# Lecture Notes: Fitting a Helical Minibinder to an Acetyltransferase Surface

The target is a GCN5-related N-acetyltransferase from Rhodoferax ferrireducens, possibly one domain of it. Enzymes of this family transfer an acetyl group from acetyl-CoA to their substrates. The binder is an 88-residue minibinder.

Target: MSLPNPHDAMQSLEQAIACGEVRLQKGRVDPTLWMTVDKPNGEMRLTYVRLEASKVVALVMAIACDPYESKPCFNLGYAVAEPCRRKGYAKEIVKSAIAEMKTGFGGAGIVEFYVEAIVGEDNLASIRVAEQVISTSFNSKPDGFTGVPIRQYLLRVAGDTVIHTPK

Starting binder: MMTKKEKEIEKETKEVERELTKALSELLMLLKYQWLVRQNKNDENTIGGNDDDDEELEKQIIEAASNFKKAKKSAKKRFKKIKKRMKQ

Predicted starting complex, target first:
């Protein structure tokens, strides 16, 4: 099952922010980011967003996918607004989102999980980001819907350091 | 080499793990968000929202916890049946 289009998520989120229909929480690891949780079409989703002047300049969304190595796994989708591309925003927000997930899930007692990115081989920009911040290696497979080959990038996130809030 | 029976058992086991892990992951995403809400007590750390949002989040967590509890119960039953099939 392929991930929803992250660019559509950017547009929807901008409208929800403008209408006051979403509550955003500032990140604790990266306080320049905001996050929210929702359940579009019945599927729970975390969204991390970078805002500039009320515009969404970069976004990462995470949806639970099939477990890997019997551990939770989250499929990541990411996008950057066109004027902000080639400035490192995608690399930075993906790194920060993973760090935010690590800290938050660690506080809930999960010390090991995986993140994955499914990227079409024709999407060179997304491939470059995944190679820099997720994994230098990937699994190749065809996409059953489009026939365009896809790459699965997978990263094990595990902490010998779990941040929880002592009272 | 795995037999046909062993392959079917492996497939069923993975299906049970998939359902259980998905329910857990959704609960974890909500618990992570609730933790962040509690850490961000000041208005400057929050954009949007209203007085009902925390109550709604708590309702969502209760539902997700119920879904996870149901998934655990179902997984326990299915694993028990798988174990019986392995002994035959």
């Amino acid at each position: 099952m392929s991930l929803p289009n992250p660019h559509d998520a950017m547009q929807s989120l901008e409208q929800a922010i403008a209408c006051g229909e979403v509550r955003l929480q500032k990140g604790r690891v990266d306080p320049t980011l905001w996050m929210t949780v929702d359940k579009p079409n019945g599927e729970m989703r975390l969204t991390y967003v970078r805002l500039e002047a009320s515009k969404v300049v970069a976004l990462v969304m995470a949806i639970a996918c099939d477990p890997y190595e019997s551990k939770p796994c989250f499929n990541l989708g990411y996008a950057v607004a066109e004027p902000c591309r080639r400035k490192g925003y995608a690399k930075e927000i993906v790194k920060s989102a993973i760090a935010e997930m690590k800290t938050g899930f660690g506080g809930a007692g999960i010390v090991e999980f995986y993140v994955e990115a499914i990227v079409g081989e024709d999407n060179l920009a997304s491939i470059r980001v995944a190679e820099q911040v997720i994994s230098t290696s990937f699994n190749s497979k065809p996409d059953g819907f489009t026939g365009v080959p896809i790459r699965q990038y997978l990263l094990r996130v595990a902490g010998d350091t779990v941040i929880h809030t002592p009272k | 080499m795995m037999t046909k029976k062993e392959k079917e058992i492996e497939k069923e086991t993975k299906e049970v793990e998939r359902e259980l892990t998905k329910a857990l992951s959704e609960l974890l995403m909500l618990l992570k968000y609730q933790w962040l809400v509690r850490q961000n007590k000041n208005d400057e750390n929050t954009i949007g929202g209203n007085d009902d949002d925390d109550e709604e989040l708590e309702k969502q967590i209760i539902e997700a916890a119920s879904n996870f509890k149901k998934a655990k119960k179902s997984a326990k039953k299915r694993f028990k049946k798988i174990k019986k099939r392995m002994k035959q």

Every structure and every binding outcome below comes from computation; none was measured at the bench.

The target site has a greasy center and a charged rim. Target strands supply Met35, Val37, Leu46, Tyr48 and Phe74, a loop adds Met44, and a target helix brings Phe105 and Ala108. Around them lie basic Arg23, Lys26 and Arg28 and acidic Asp66 and Glu100. The binder lays its first helix across this surface. The loop after it runs beside target residues 24 to 26, and the start of its second helix sits near target Arg23.

Each design below changes the reference, meaning the best design so far.

## Glu26Tyr

This replacement sits mid-way along the binder's first helix. In the Glu26Tyr variant, predicted recognition of the target is far poorer, and the starting design stays the reference. Glu26 rests against target Met44. Tyr26 instead lies against target Lys71, Pro72 and Ile110, and the whole modelled pose shifts, costing binder Arg18 its salt bridge with target Asp66. The likely reason is size: a bulky ring does not fit where the slimmer glutamate lay.

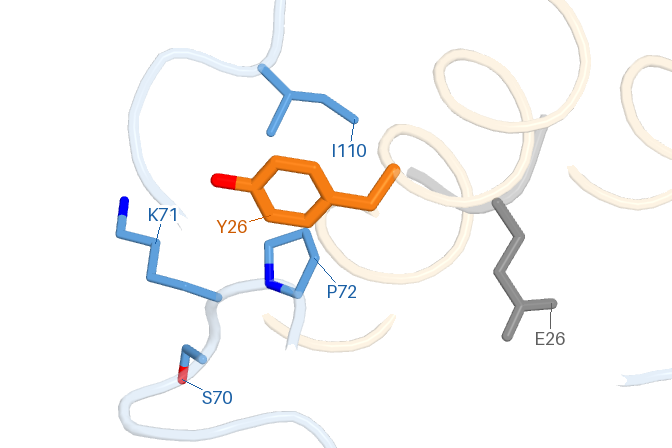
Close-up of Glu26Tyr, with the old binder laid onto the new pose: old side chain gray, new one orange, and target Ser70, Lys71, Pro72 and Ile110 blue. Only one of the repeated predictions is pictured each time, with dashes for its possible hydrogen bonds; some don't hold up in repeat predictions, and the text doesn't count them.

## Leu30Val + Leu57Ile

One replacement is in the first helix, the other in the second. Per the model, binding after Leu30Val + Leu57Ile moves downward relative to the reference, which is kept. Leu30 packs against target Val37 and Met44; the shorter Val30 keeps only Met44. Residue 57 has slight contact either way, with target Arg23 before and target Val37 after. Lost greasy surface at position 30 may explain the drop, though the pair was not separated.

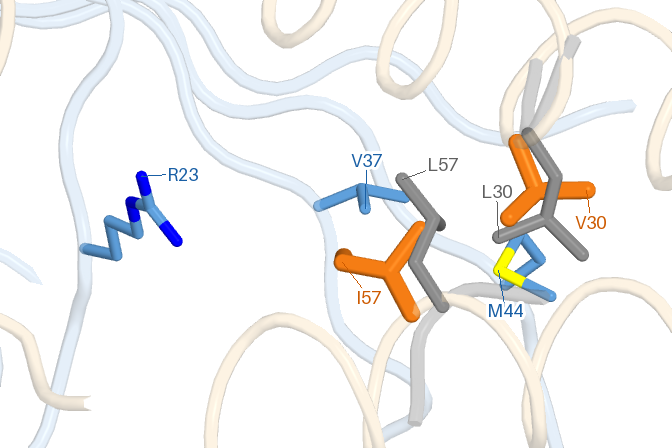
Close-up of Leu30Val + Leu57Ile, with target Arg23, Val37 and Met44.

## Ser25Ala + Leu28Gln

Both positions are in the first helix, facing the target. On this prediction, Ser25Ala + Leu28Gln would make binding weaker, so the reference stands. Ser25 packs on target Phe74, whereas Ala25 only grazes target Ala64. Gln28 still reaches target Ile110, as Leu28 does. Elsewhere, binder Lys32 loses its hydrogen bond to the backbone of target Glu100. A polar amide probably suits greasy Ile110 less well than leucine, but the alanine may share the blame.

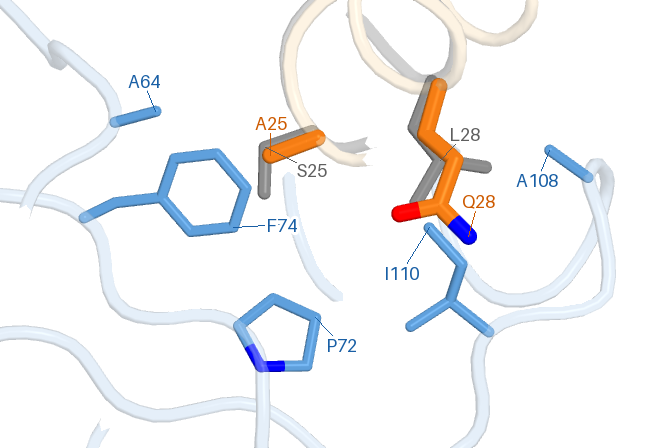
Close-up of Leu28Gln + Ser25Ala, with target Ala64, Pro72, Phe74, Ala108 and Ile110.

## Gln39Glu + Asn45Val

These replacements fall at the end of the first helix and in the loop that follows. With Gln39Glu + Asn45Val applied, binding to the target is presumably maintained, at about the same level; the reference is unchanged. Glu39 keeps Gln39's packing on target Arg28 and adds a salt bridge, as opposite charges allow. Val45 gives up a backbone-to-backbone hydrogen bond with target Lys26 and packs on that residue instead. Perhaps the gain and the loss roughly cancel.

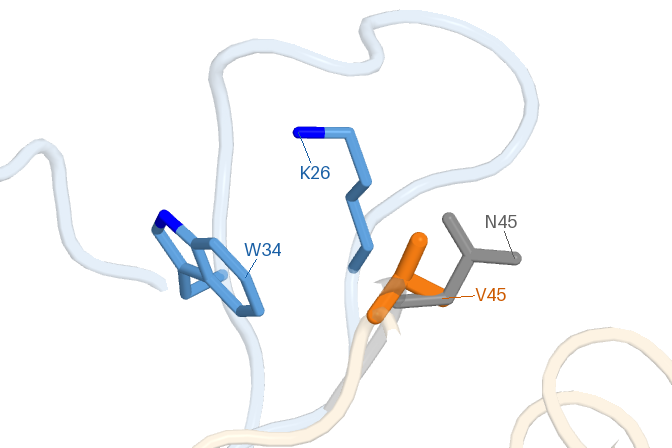
Close-up of Asn45Val, with target Lys26 and Trp34.

## Glu17Asp + Tyr33Phe

Both replacements are in the first helix, one near its start and one over the target's strands. In the Glu17Asp + Tyr33Phe variant, predicted recognition of the target is better, and this design becomes the new reference. Asp17 keeps the hydrogen bond to target Ser70 and also packs on Ser70 and Pro67. Phe33 loses tyrosine's hydrogen bond to the backbone of target Arg23, yet still covers target Gln25, Met35, Thr36 and Val37 and now packs on Arg23 too. A plausible reading is that the ring matters more here than the hydroxyl, but the two replacements share the credit.

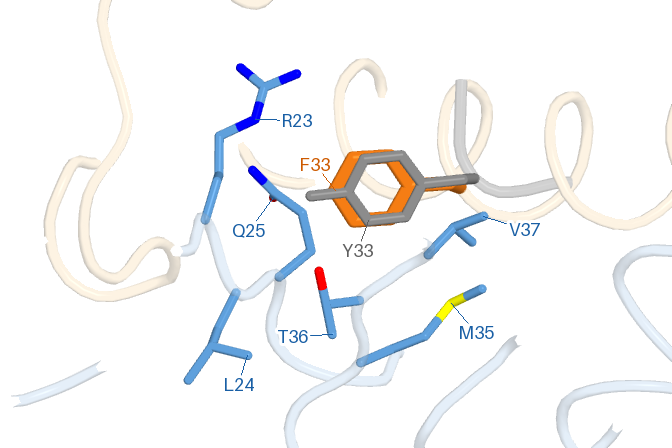
Close-up of Tyr33Phe, with target Arg23, Leu24, Gln25, Met35, Thr36 and Val37.

## Asp17Asn

This is a single replacement at the newly changed position 17, swapping a charged side chain for a neutral one of similar size. Per the model, binding after Asp17Asn moves downward relative to the reference, so Asp17 stays. Asp17 packs on target Pro67 and Ser70 and hydrogen-bonds to Ser70. Asn17 makes only glancing contact with both and has no hydrogen bond. Since size hardly changes, the lost negative charge is the likeliest cause.

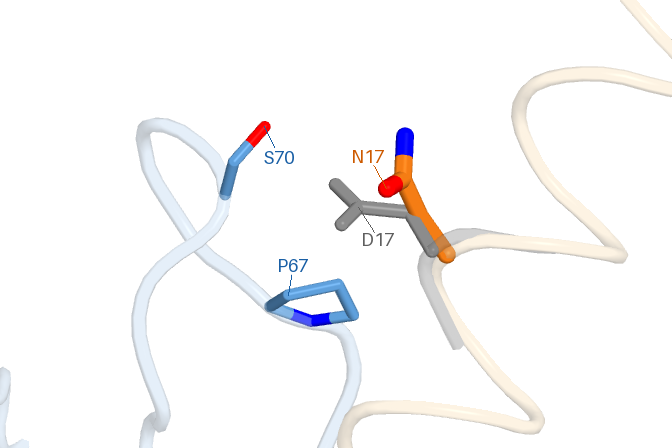
Close-up of Asp17Asn, with target Pro67 and Ser70.

## Leu28Phe + Val37Phe

Two first-helix residues each become a larger aromatic. On this prediction, Leu28Phe + Val37Phe would make binding far weaker, and neither is kept. Leu28 packs on target Phe105 and Ile110; Phe28 holds only Ile110. Phe37 keeps Val37's contact with target Gln25 and adds Arg23. Meanwhile binder Lys32 loses its packing on target Met35 and its salt bridge with target Glu100. The added bulk may push neighbors out of place, though which ring does so cannot be told.

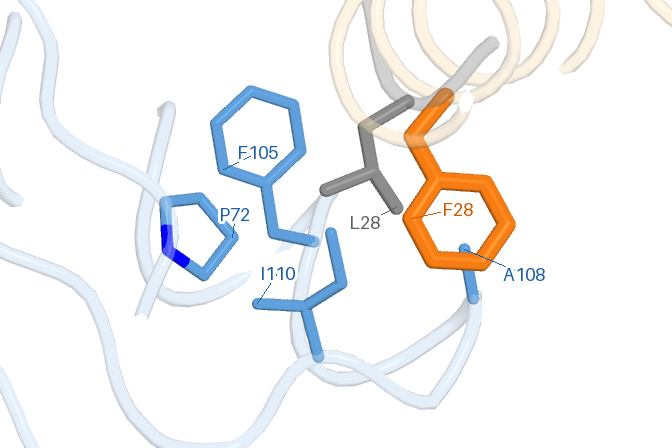
Close-up of Leu28Phe, with target Pro72, Phe105, Ala108 and Ile110.

## Glu44Trp

This replacement puts a large aromatic in the binder's loop. With Glu44Trp applied, binding to the target is presumably much reduced, and the reference keeps Glu44. Glu44 itself has only faint contact with target Lys26 and Trp34. For Trp44 the model settles on no trustworthy placement of the binder, so there are no new contacts to interpret and the cause stays open.

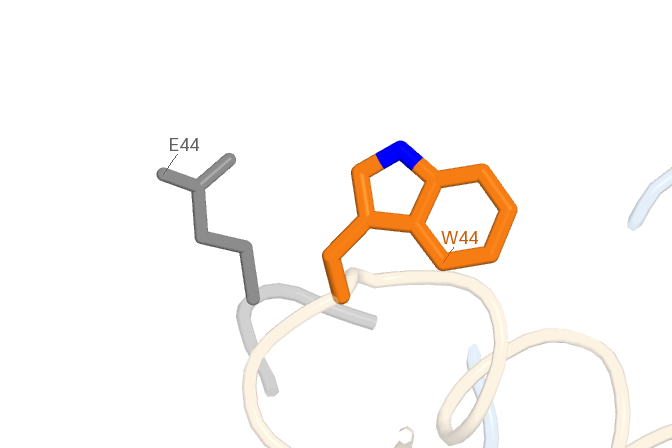
Close-up of Glu44Trp, with the variant laid onto the earlier design's pose and no target residue near enough to be drawn.

## Asp17Val + Thr46His

Position 17 is revisited, this time together with loop position 46. In the Asp17Val + Thr46His variant, predicted recognition of the target is far poorer; the reference remains. Val17 grazes target Ser70, without Asp17's hydrogen bond or its packing on Pro67. Thr46 packs on target Arg23 and Gln25 and hydrogen-bonds to Gln25, while His46 only skims Leu24, Gln25 and Trp34. Losing polar partners at both ends of the interface probably hurts, in shares that cannot be divided.

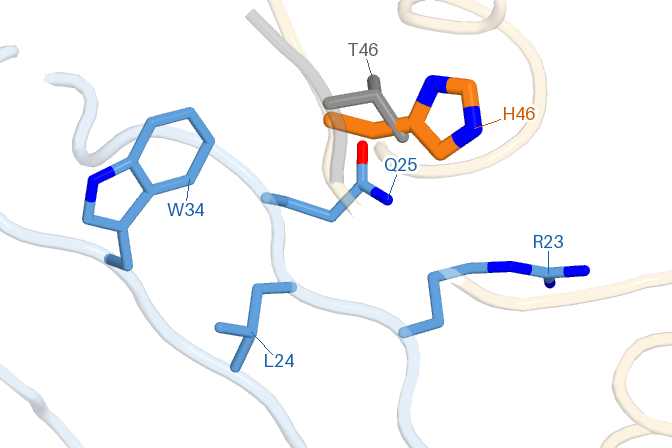
Close-up of Thr46His, with target Arg23, Leu24, Gln25 and Trp34.

## Val37Leu

Here position 37, near the end of the first helix, is changed alone and grows only slightly. Per the model, binding after Val37Leu moves sharply downward relative to the reference, and Val37 is retained. Val37 packs on target Gln25; Leu37 does so too and adds target Arg23. The local contacts therefore do not explain the fall. Some packing is lost farther away, including that of binder Asp17 on target Pro67, so the extra size may disturb how the helix sits.

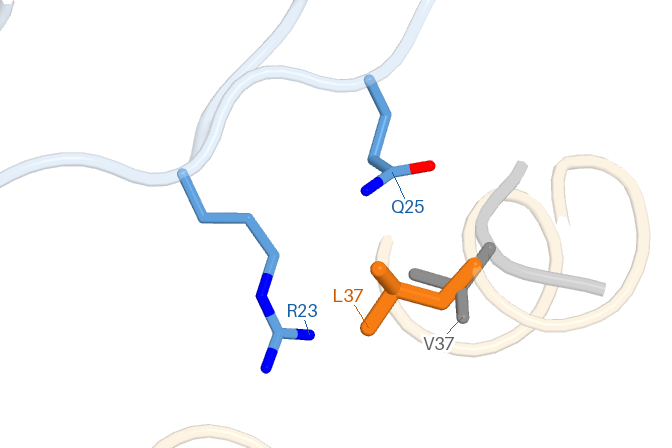
Close-up of Val37Leu, with target Arg23 and Gln25.

## Leu24Phe + Asn40Asp

One replacement is in the first helix, the other at the start of the loop. On this prediction, Leu24Phe + Asn40Asp would make binding weaker, and the reference is unchanged. Phe24 keeps Leu24's contacts with target Pro72 and Ile110. Asn40 hydrogen-bonds to target Gln25 and to the backbone of target Lys26, but Asp40 holds no lasting contact with the target. The loss of those hydrogen bonds is the more visible suspect, though the phenylalanine is not cleared.

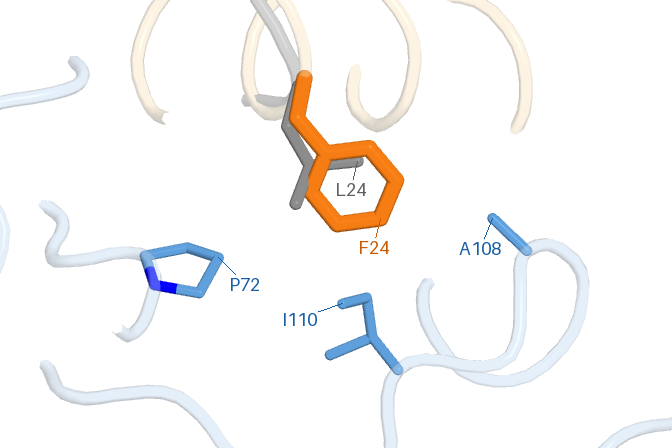
Close-up of Leu24Phe, with target Pro72, Ala108 and Ile110.

## Asp53Ala

This single replacement is at the start of the second helix. With Asp53Ala applied, binding to the target is presumably much reduced, so Asp53 stays. Asp53 only brushes target Arg23, and Ala53 only brushes target Gly20 and Glu21. The modelled pose shifts, and binder Asp17 loses its packing on target Pro67 and Ser70. So slight a local change does not explain so large a drop.

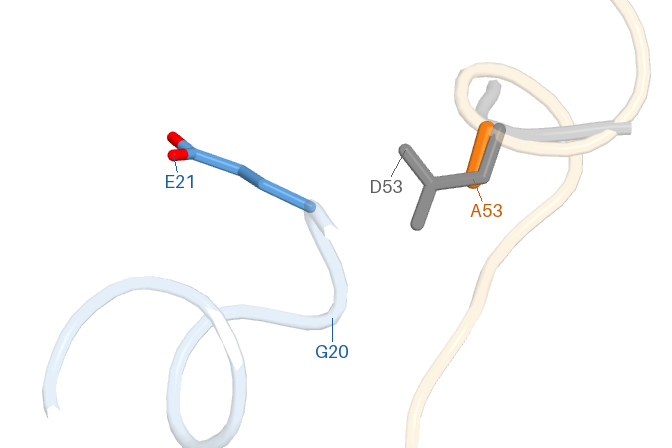
Close-up of Asp53Ala, with the old binder laid onto the new pose and target Gly20 and Glu21.

## Lys32His

This replacement lies in the first helix, over the middle of the site. In the Lys32His variant, predicted recognition of the target is better, and His32 joins Asp17 and Phe33 in the new reference. Lys32 has a salt bridge with target Glu100 and a hydrogen bond to that residue's backbone. His32 gives up both, hydrogen-bonds to target Tyr48, and still packs on target Met35, Glu100, Gly104 and Phe105. An aromatic ring that is also polar probably suits this mixed pocket better than a long charged chain.

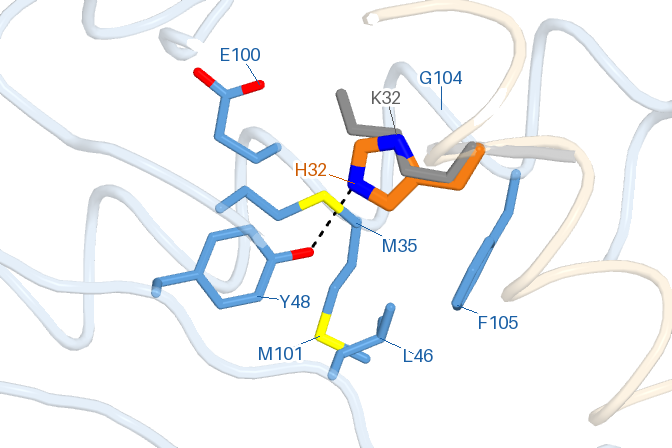
Close-up of Lys32His, with target Met35, Leu46, Tyr48, Glu100, Met101, Gly104 and Phe105.

## Gln39Gly + Asn45Gly

Positions 39 and 45 return, both stripped to glycine. Per the model, binding after Gln39Gly + Asn45Gly moves neither up nor down relative to the reference, which is kept. Gly39 barely meets target Arg28, on which Gln39 packs. Gly45 loses Asn45's packing on target Lys26 but keeps the backbone-to-backbone hydrogen bond. These side chains apparently contribute little.

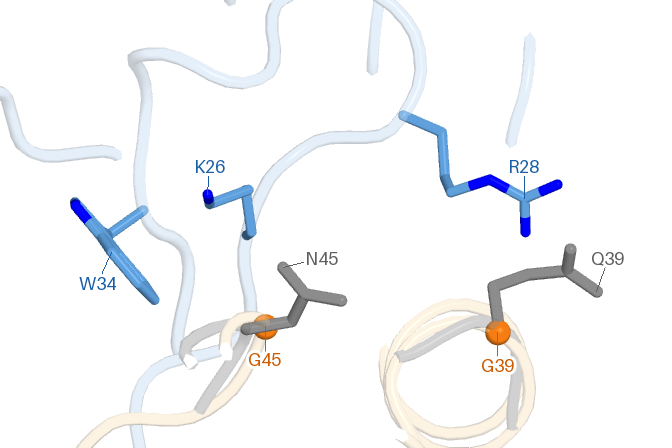
Close-up of Asn45Gly + Gln39Gly, with target Lys26, Arg28 and Trp34.

## Glu26Asp + Asp53Leu

Both positions have been seen before, one in each helix. On this prediction, Glu26Asp + Asp53Leu would make binding no different, to within a small margin, and the reference is not replaced. Asp26 still packs on target Met44, as Glu26 does. Asp53 offers a backbone hydrogen bond to target Arg23; Leu53 packs on target Val22 instead. Greasy contact may make up for the lost hydrogen bond.

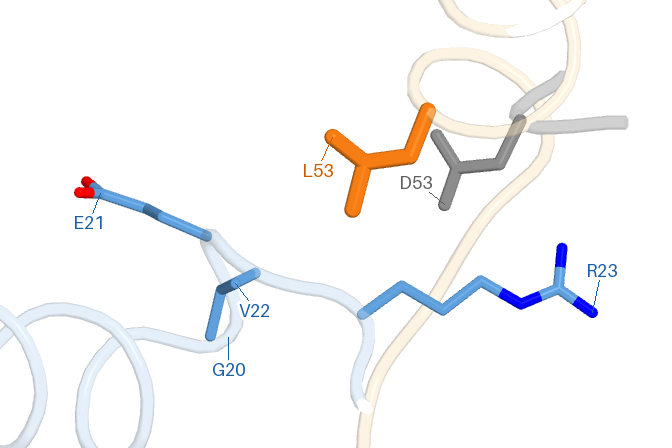
Close-up of Asp53Leu, with target Gly20, Glu21, Val22 and Arg23.

## The Final Design

The best design overall is the starting binder with Glu17Asp, Tyr33Phe and Lys32His, and its predicted binding is far better than the start's.

Final binder: MMTKKEKEIEKETKEVDRELTKALSELLMLLHFQWLVRQNKNDENTIGGNDDDDEELEKQIIEAASNFKKAKKSAKKRFKKIKKRMKQ

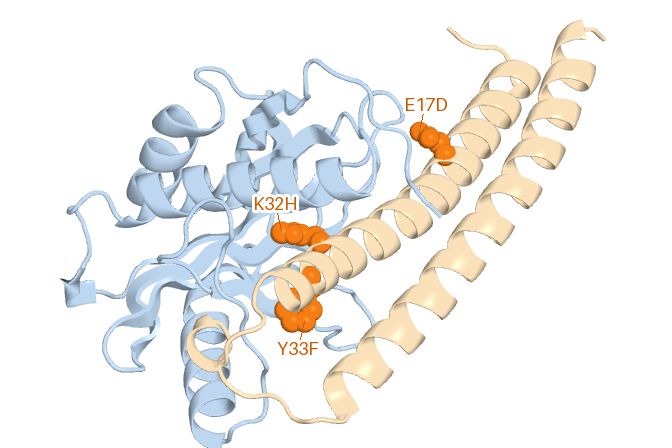
The whole final complex, with the target pale blue, the binder pale orange, and the side chains that differ from the start shown as orange spheres.

## What This Target Wants from a Binder

The predictions favor a first helix that carries most of the interface. Over the target's greasy center, Met29 and Leu30 supply fitted hydrophobic packing, and trimming Leu30 coincides with a loss, though in a pair. Position 33 favors an aromatic ring; phenylalanine does well there, with credit shared with Asp17. Position 32 favors histidine over lysine, a result from a single replacement.

Near target Pro67 and Ser70, position 17 favors a short acid: asparagine alone is worse, and valine fares badly in a pair. Position 37 favors valine, since leucine alone is much worse and phenylalanine fails in company. Position 26 accepts either acid but not tyrosine.

In the loop, Asn40 and Thr46 offer polar contacts to target Gln25 that seem worth keeping, though both were tested only in pairs. Positions 39 and 45 tolerate quite different side chains. Position 53 is puzzling: alanine is much worse, yet leucine, paired with Asp26, is not, so a negative charge there does not look essential.

What to avoid, on these predictions, is added bulk at positions 26 and 37, tryptophan at loop position 44, and the loss of charge at position 17.